# A nanobody against the helical face of Centromere protein X

The surface this nanobody covers on Centromere protein X, from Mesangiospermae, is mostly one side of a helix, where glutamates surround a patch of alanines and isoleucines. The site extends to the following loop and to the N-terminus of the sequence shown, which may be just one domain.

Target sequence: MLSTLSCQVGTGTSKKSRPTTANPSALRVSCELLRLFVTEAIERAAIIAEAEGINKIEPTHLERILPQLLLDF

Starting nanobody: QVQLVESGGGLVQAGGSLRLSCAASGSTSSISVMGWYRQAPGKQRELVAAINSRRITEYGDFVKGRFTISRGNAKNTVYLQMNSLSVEDTAVYYCAAFEFKRYYYFTEYWGQGTQVTVSS

Co-folded model of the target and the binder:
């Protein structure tokens, strides 16, 4: 299920030699945006797939919706 | 289990308008895309209009601005406003809803269809 995509930010503390280049808030926002993008892509592609009588999303369905999807984000 | 019930079909003269409604019931929390497909005798089923939970819409090429899909506030009801109808729009109109369990596969639910007949 698309709702099972998780955007969890690790809470483990790592110090010493670990470079901490991303803060947890930035990672969570970036993960949520990616989750939304994937969700939208799948939903738009499914509409096209069903119009072709197919209940499986194929790469060609993604190719057809991707230009407009990229503009919308 | 999701059940879809369409209403609003019927007989209308060319140039007229109809409004179709579709309500989903049952386990609807995973339904994200709803829409309308139609099938005329001897033809393949084709997309009329679809709308997702963020209200992004898609229309079949033949619609050409004549039809408008909308989604109720609770998101389990969709409406299709059909204007400037012509004889070529005569078909059975099916409500559809999509449930996504995997990225590449979706489960589809269909209503029983409602007949739209446009007389000249």
């Amino acid at each position: 299920m698309l709702s099972t995509l998780s955007c969890q930010v690790g809470t483990g503390t790592s110090k010493k030699s670990r470079p901490t280049t991303a803060n947890p808030s930035a990672l969570r926002v970036s993960c949520e945006l990616l989750r939304l993008f994937v969700t939208e892509a799948i939903e738009r592609a499914a509409i096209i797939a069903e119009a072709e009588g197919i209940n499986k999303i194929e790469p060609t369905h993604l190719e057809r919706i991707l230009p407009q999807l990229l503009l919308d984000f | 289990q999701v059940q879809l019930v369409e209403s609003g079909g019927g007989l209308v003269q060319a140039g007229g308008s109809l409004r179709l409604s579709c309500a989903a019931s049952g386990s609807t929390s995973s339904i994200s895309v709803m829409g309308w497909y139609r099938q005329a005798p001897g033809k393949q089923r084709e997309l009329v209009a679809a709308i997702n939970s963020r209200r992004i819409t898609e229309y079949g090429d033949f619609v050409k601005g004549r039809f408008t899909i909308s989604r109720g506030n609770a998101k389990n009801t969709v409406y299709l406003q059909m204007n400037s109808l012509s004889v070529e729009d005569t078909a059975v109109y099916y409500c559809a809803a999509f449930e996504f369990k995997r990225y590449y596969y979706f489960t589809e639910y269909w209503g029983q269809g409602t007949q739209v007949t446009v007389s000249s």

Numbering runs sequentially along each chain, without an antibody scheme. The binder's CDR2 faces target E40 and E43, its framework helps cover target I47, and its CDR3 lays phenylalanines along the helix while pairing with the backbone of target N55 and I57.

Every structure and effect here comes from computed assessment of the interface, not from measurement. Each step makes one or more replacements in the parent, the best design up to that point.

## 1. R102S

Binder R102, in CDR3, only grazes target M1. Serine here is predicted to stabilize the complex, and the variant becomes the parent. S102 settles against M1, while binder S32 loses its hydrogen bond to target E43. A small, neutral residue probably fits more easily beside the target's N-terminus.

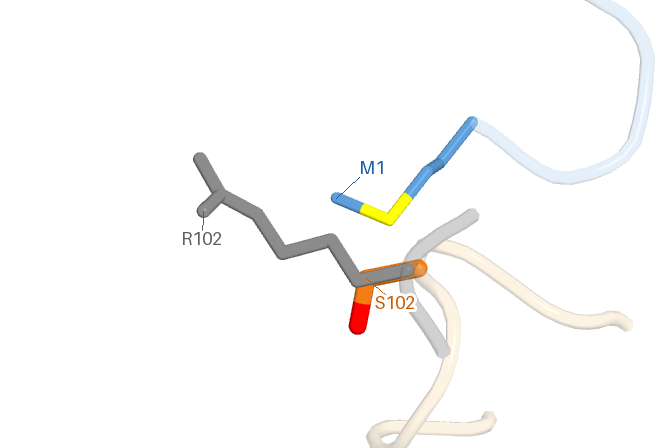
R102S beside target M1, with the old side chain in gray, the new one in orange and target residues in blue. Throughout, dashed lines are the polar contacts of just the one model drawn; only those that persist from model to model count as bonds in the text.

## 2. V33S, R54Y and F100Y

Binder V33 rests on target E43 and I47, binder R54 touches target L36 and forms salt bridges with E40 and E43, and binder F100 covers target L2, I42, E43 and A46. Together the replacements are predicted to destabilize the complex severely, so the parent stays. No reliable binding geometry emerges. Lost charge pairing or added hydroxyls at packed positions could be responsible.

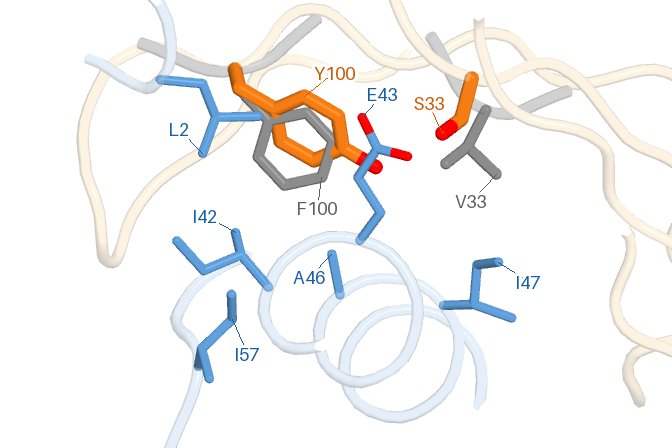
F100Y and V33S with target L2, I42, E43, A46, I47 and I57.

## 3. Y103F

In CDR3, Y103 lies against target L2 and I42. Removing its hydroxyl leaves predicted stability about the same, and tyrosine is retained. The phenylalanine contacts target L5 and I42, suggesting that the hydroxyl contributes little.

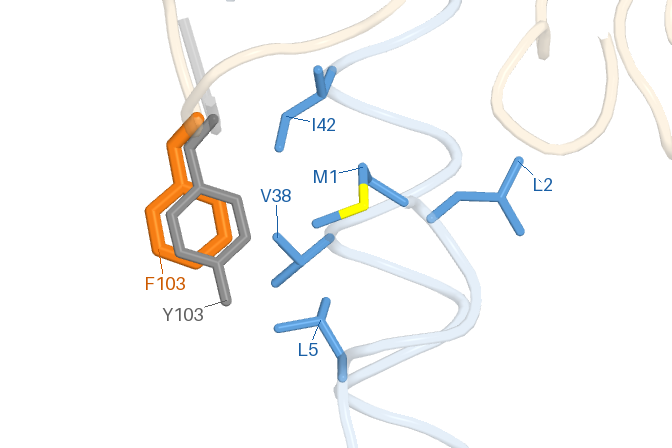
Y103F with target M1, L2, L5, V38 and I42.

## 4. N52R, R54Q and F100L

Binder N52 and R54 engage target E40 and E43, through hydrogen bonds and salt bridges respectively, while binder F100 sits on target L2, I42, E43 and A46. A large destabilization is predicted, and the set is dropped. The nanobody cannot be placed with confidence. Disturbing both the polar contacts and the aromatic packing may be too much, though no single replacement can be blamed.

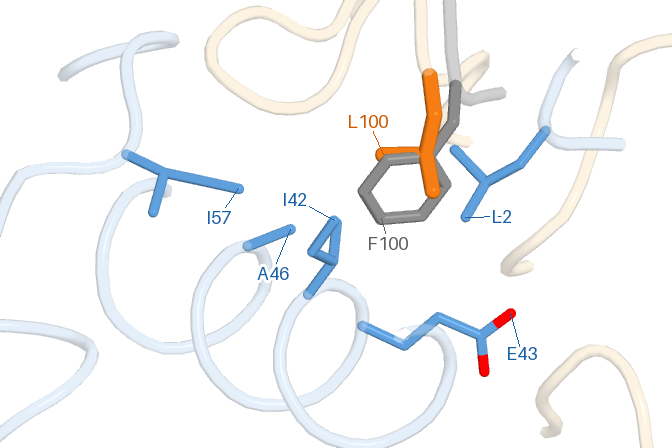
F100L with target L2, I42, E43, A46 and I57.

## 5. R54H, S102I and E108H

Here the binder changes at R54, paired with target E40 and E43, at S102, against target M1, and at E108, near the like charge of target E50. The combination is predicted to destabilize the complex greatly and is not kept. Its docking is too uncertain for contacts to explain why.

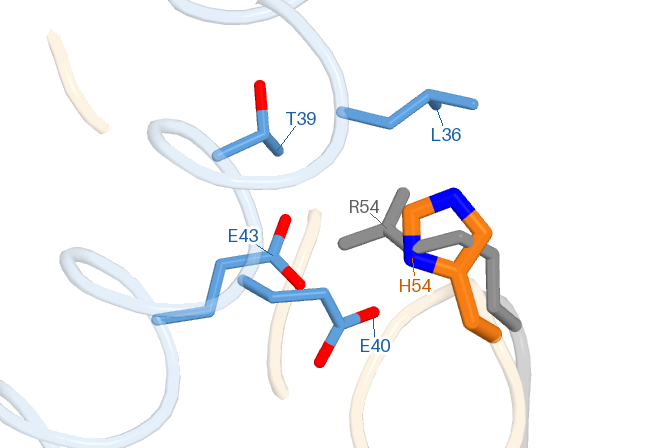
R54H with target L36, T39, E40 and E43.

## 6. Y103R

Arginine replaces the binder tyrosine that leans on target L2 and I42. This is predicted to destabilize the complex, so the parent stands. R103 makes only glancing contact with target L5, I42 and I57. A long, positively charged side chain seems poorly suited to this largely nonpolar corner.

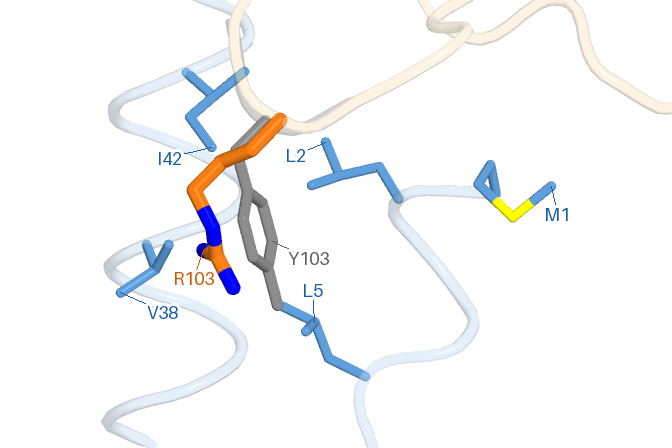
Y103R with target M1, L2, L5, V38 and I42.

## 7. S53R, F98M and Y104W

Binder S53 has no consistent partner, F98 covers target A46, I47 and E50, and binder Y104 pairs with the backbone of target I57. The prediction is a less stable complex, and the variant is set aside. Binder R53 finds no steady partner either, M98 keeps the same neighbors, and W104 adds packing on I57 to the backbone bond. These contacts do not account for the decline.

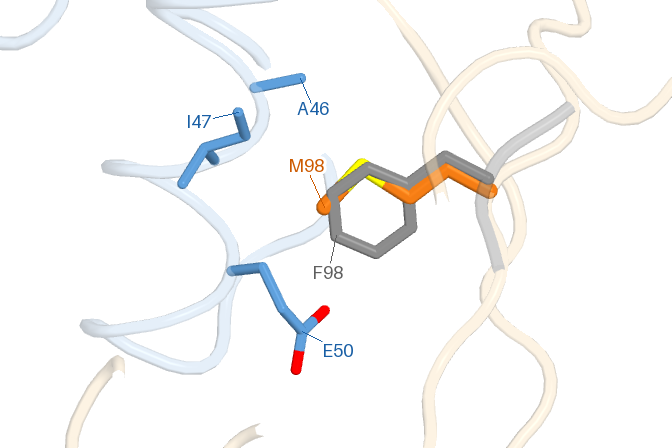
F98M with target A46, I47 and E50.

## 8. V33L, F98H and Y103L

Binder V33 and F98 together cover target E43, A46, I47 and E50, and binder Y103 meets target L2 and I42. Replacing all three is predicted to destabilize the complex sharply, and none is carried forward.

Binder L33 keeps valine's contacts, but H98 trades its packing for a hydrogen bond to E50, and L103 merely brushes the target. Binder Y37 loses its hold on target I47 and A51. The loss of packing plausibly outweighs new polar links from binder S32 to target E43 and from binder E58 to target R44.

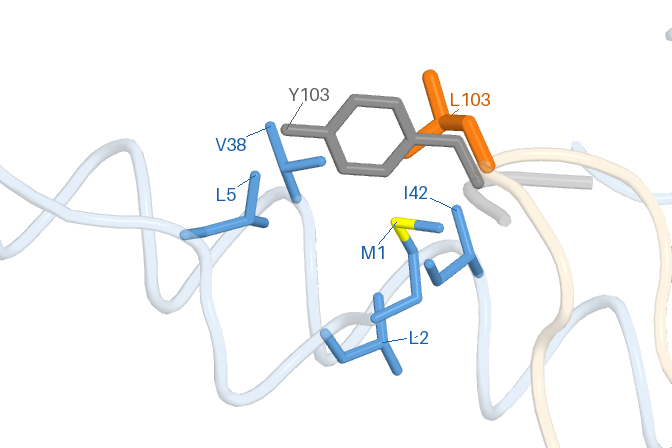
Y103L with target M1, L2, L5, V38 and I42.

## 9. F106L

Binder F106 lies where helix meets loop, among target A46, A49, E50, N55 and I57, and its backbone pairs with that of N55. Leucine alone is predicted to destabilize the complex strongly, so phenylalanine stays. No dependable arrangement of the two chains results. Since leucine is also hydrophobic, the site probably needs the shape of a flat ring.

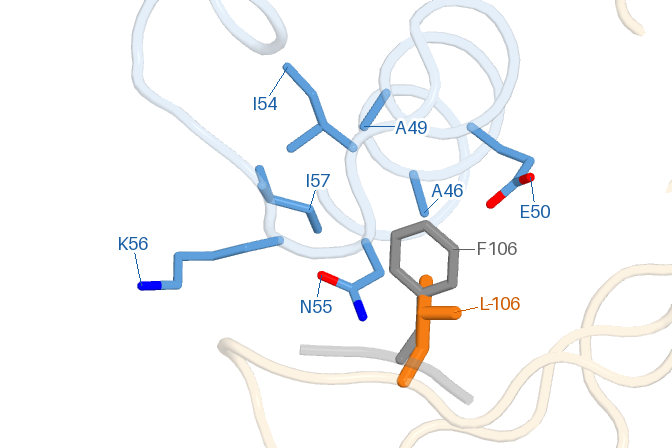
F106L with target A46, A49, E50, I54, N55, K56 and I57.

## 10. E108A

Binder E108 holds its carboxylate close to that of target E50. Alanine is predicted to stabilize the complex and joins R102S in the parent. A108 rests against E50, and binder E58 gains packing and a salt bridge with target R44. Relief of charge repulsion is the likeliest explanation.

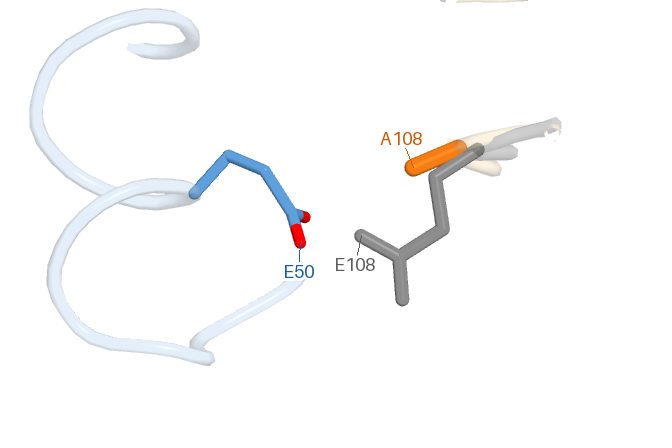
E108A with target E50.

## 11. R54N

In this parent, binder R54 still forms salt bridges with target E40 and E43. With asparagine, predicted stability is essentially unchanged, and the parent is kept. Binder N54 hydrogen-bonds to E40, while S53 bonds to E43 and N52 lies against it. Binder E58 and Y103 lose contact with target R44 and I42, respectively. The new CDR2 contacts may offset these losses and the missing charge.

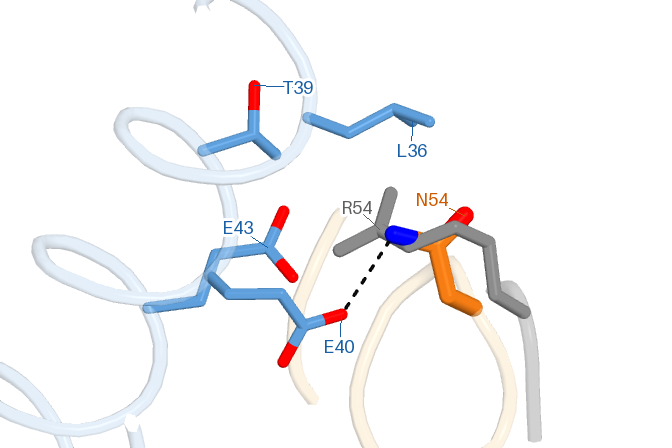
R54N with target L36, T39, E40 and E43.

## 12. R54N, I56V and F106H

Binder R54 pairs with target E40 and E43, binder I56 touches E40, and binder F106 fills the junction of helix and loop. The predicted effect of replacing them is neutral, so the parent remains.

CDR2 rearranges its contacts as in step 11, with V56 scarcely reaching the target. Binder H106 keeps the packing on target A46 and N55 and the backbone pairing, and hydrogen-bonds to target E50. That histidine is tolerated in this combination supports the idea that a ring matters here.

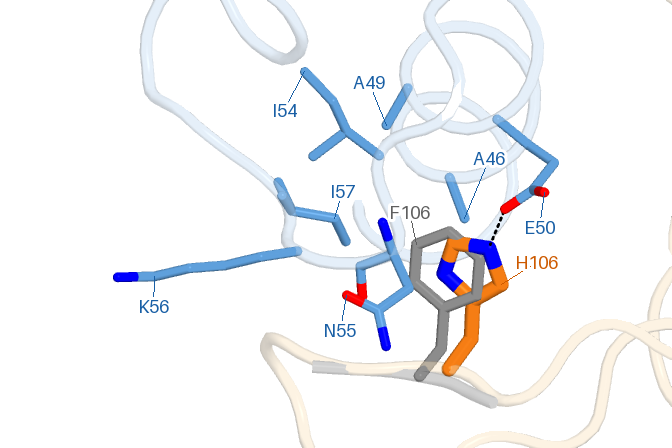
F106H with target A46, A49, E50, I54, N55, K56 and I57.

## 13. N52T, I56S and Y103D

Binder N52 hydrogen-bonds to target E40 and E43, binder I56 leans on E40, and binder Y103 now touches target L2, L5 and I42. The three replacements are predicted to stabilize the complex, and all enter the parent.

In CDR2, T52 bonds to E40 and lies against both glutamates, S56 bonds to target E40 and R44, and S53 bonds to target E43, while R54 gives up its salt bridges. Binder D103 touches target M1 and I42 and hydrogen-bonds to the backbone of L2 and S3 and the side chain of S3. Short polar groups may match these surfaces better, but the gain belongs to the set as a whole.

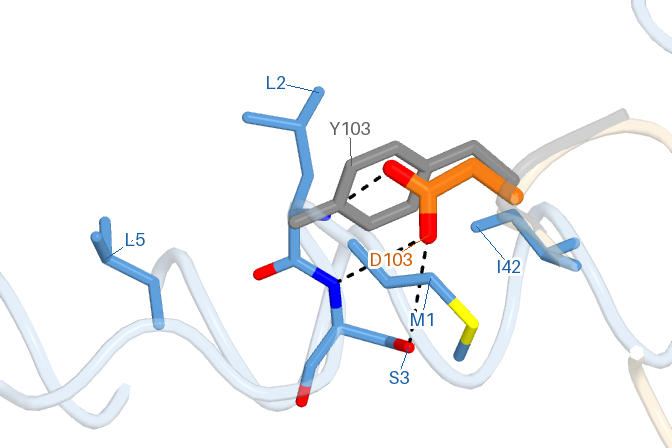
Y103D with target M1, L2, S3, L5 and I42.

## 14. D103V

Binder D103 bonds to target L2 and S3 and contacts M1 and I42. Valine is predicted neither to stabilize nor to destabilize the complex appreciably, and aspartate stays. V103 retains only the I42 contact, while binder Y104 gains packing on target I57. The bonds to the target's N-terminus therefore look dispensable, or exchangeable for packing.

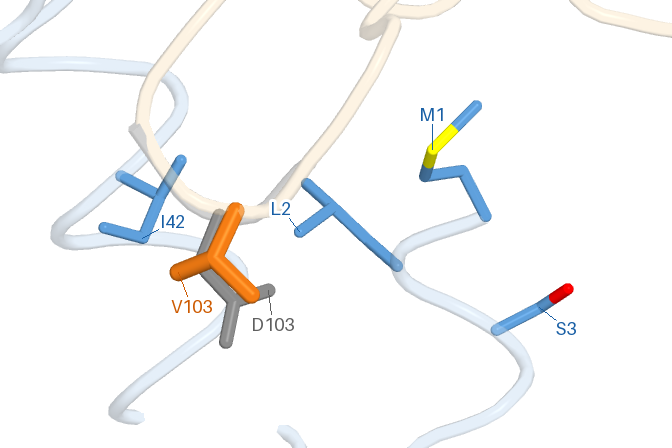
D103V with target M1, L2, S3 and I42.

## 15. K101R

Binder K101 just skims target M1. Arginine makes no real difference to predicted stability and is not adopted. It has no persistent target contact, as might be expected at the edge of the interface.

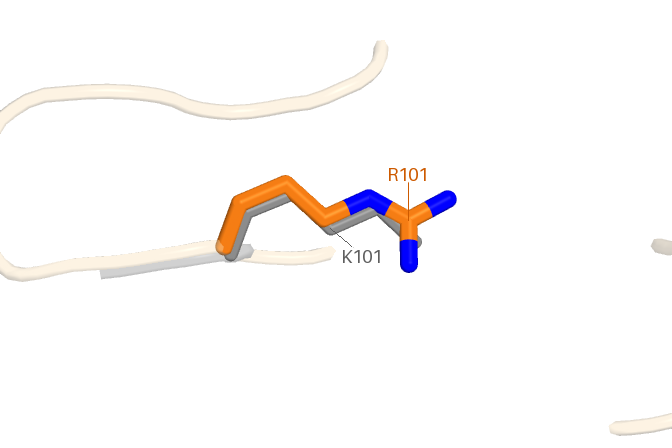
K101R, with no target residue near enough to be drawn.

## 16. R54H

Binder R54 now lies along target L36 and E40 without a salt bridge. Predicted stability holds level with histidine, leaving the parent in place. H54 sits against target L36 and T39, and binder D103 gains a bond to the backbone of target M1. In this background, a positive charge at position 54 appears unnecessary.

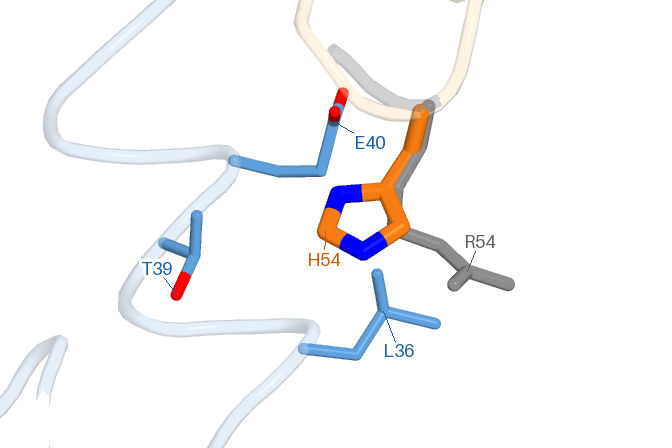
R54H with target L36, T39 and E40.

## 17. A50M

A50, in the binder's framework, sits against target I47. Methionine is predicted to destabilize the complex, so alanine is kept. M50 still touches I47, but binder Y37 loses its packing on target E50 and A51, and binder D103 no longer rests on target M1. The extra bulk probably pushes neighboring surfaces apart.

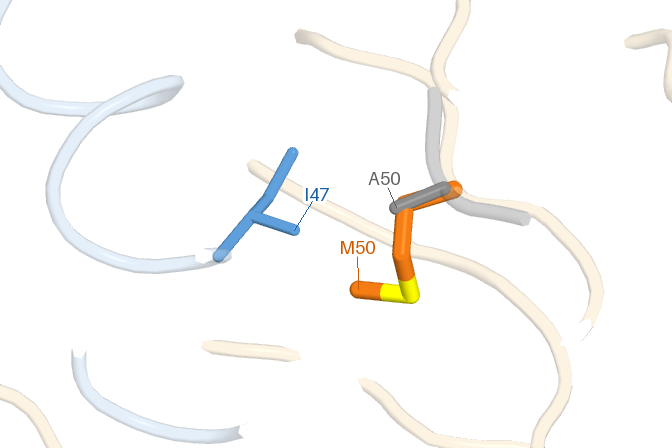
A50M with target I47.

## 18. S56Q

Binder S56 hydrogen-bonds to target E40 and R44. The complex is predicted to be about as stable with glutamine, and serine remains. Q56 rests on E40 without those bonds, and binder R54 loses its contact with E40. Packing can apparently substitute for hydrogen bonding here.

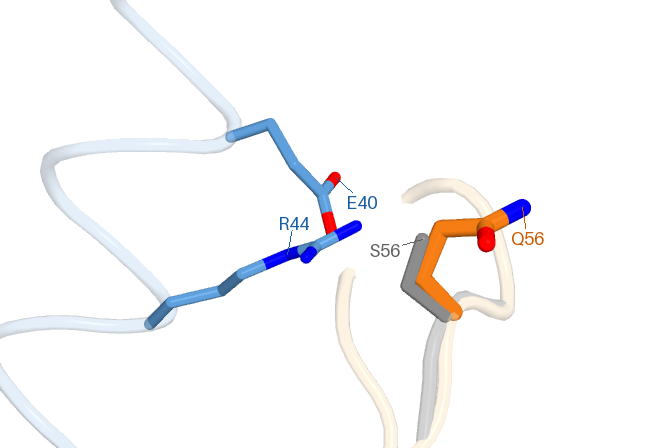
S56Q with target E40 and R44.

## What this target wants from a binder

The best design of the series comes from step 13 and carries N52T, I56S, R102S, Y103D and E108A. Its complex is predicted to be far more stable than the starting one, with moderate confidence in the modelled interface.

Final nanobody: QVQLVESGGGLVQAGGSLRLSCAASGSTSSISVMGWYRQAPGKQRELVAAITSRRSTEYGDFVKGRFTISRGNAKNTVYLQMNSLSVEDTAVYYCAAFEFKSDYYFTAYWGQGTQVTVSS

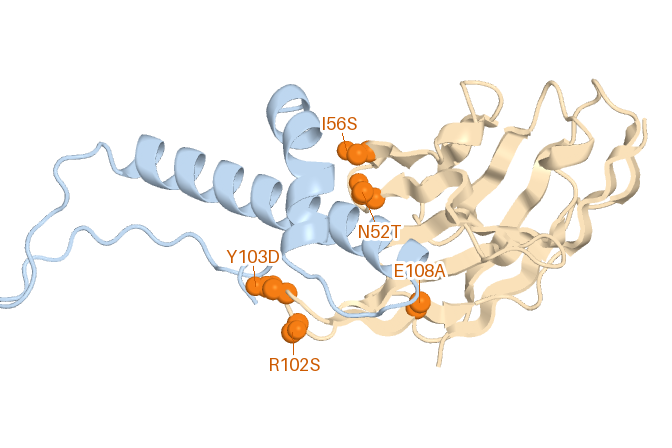
The whole final complex, with the target in pale blue, the binder in pale orange and side chains that differ from the start as orange spheres.

The predictions favor a closely packed cover over target I42, A46 and I47, supplied by binder V33, Y37, L47, A50, F98, F100 and F106. Single replacements argue for a small residue at binder position 50 and a ring at 106. Keeping V33, F98 and F100 also looks prudent, although they change only in combinations. The backbones of binder Y104 and F106 hold the target loop at I57 and N55.

Around target E40, E43 and R44, the favored design uses short hydrogen-bonding residues at binder positions 52, 53 and 56. There is latitude here, since 56 accepts glutamine and, in later parents, 54 accepts asparagine or histidine. Near the target's N-terminus, the predictions prefer serine to arginine at binder position 102 and allow aromatic residues, aspartate or valine at 103. Beside target E50, they favor a small, neutral residue at binder position 108.

What they discourage in the binder is a negative charge at 108, arginine at 103, bulk at 50 and loss of the ring at 106.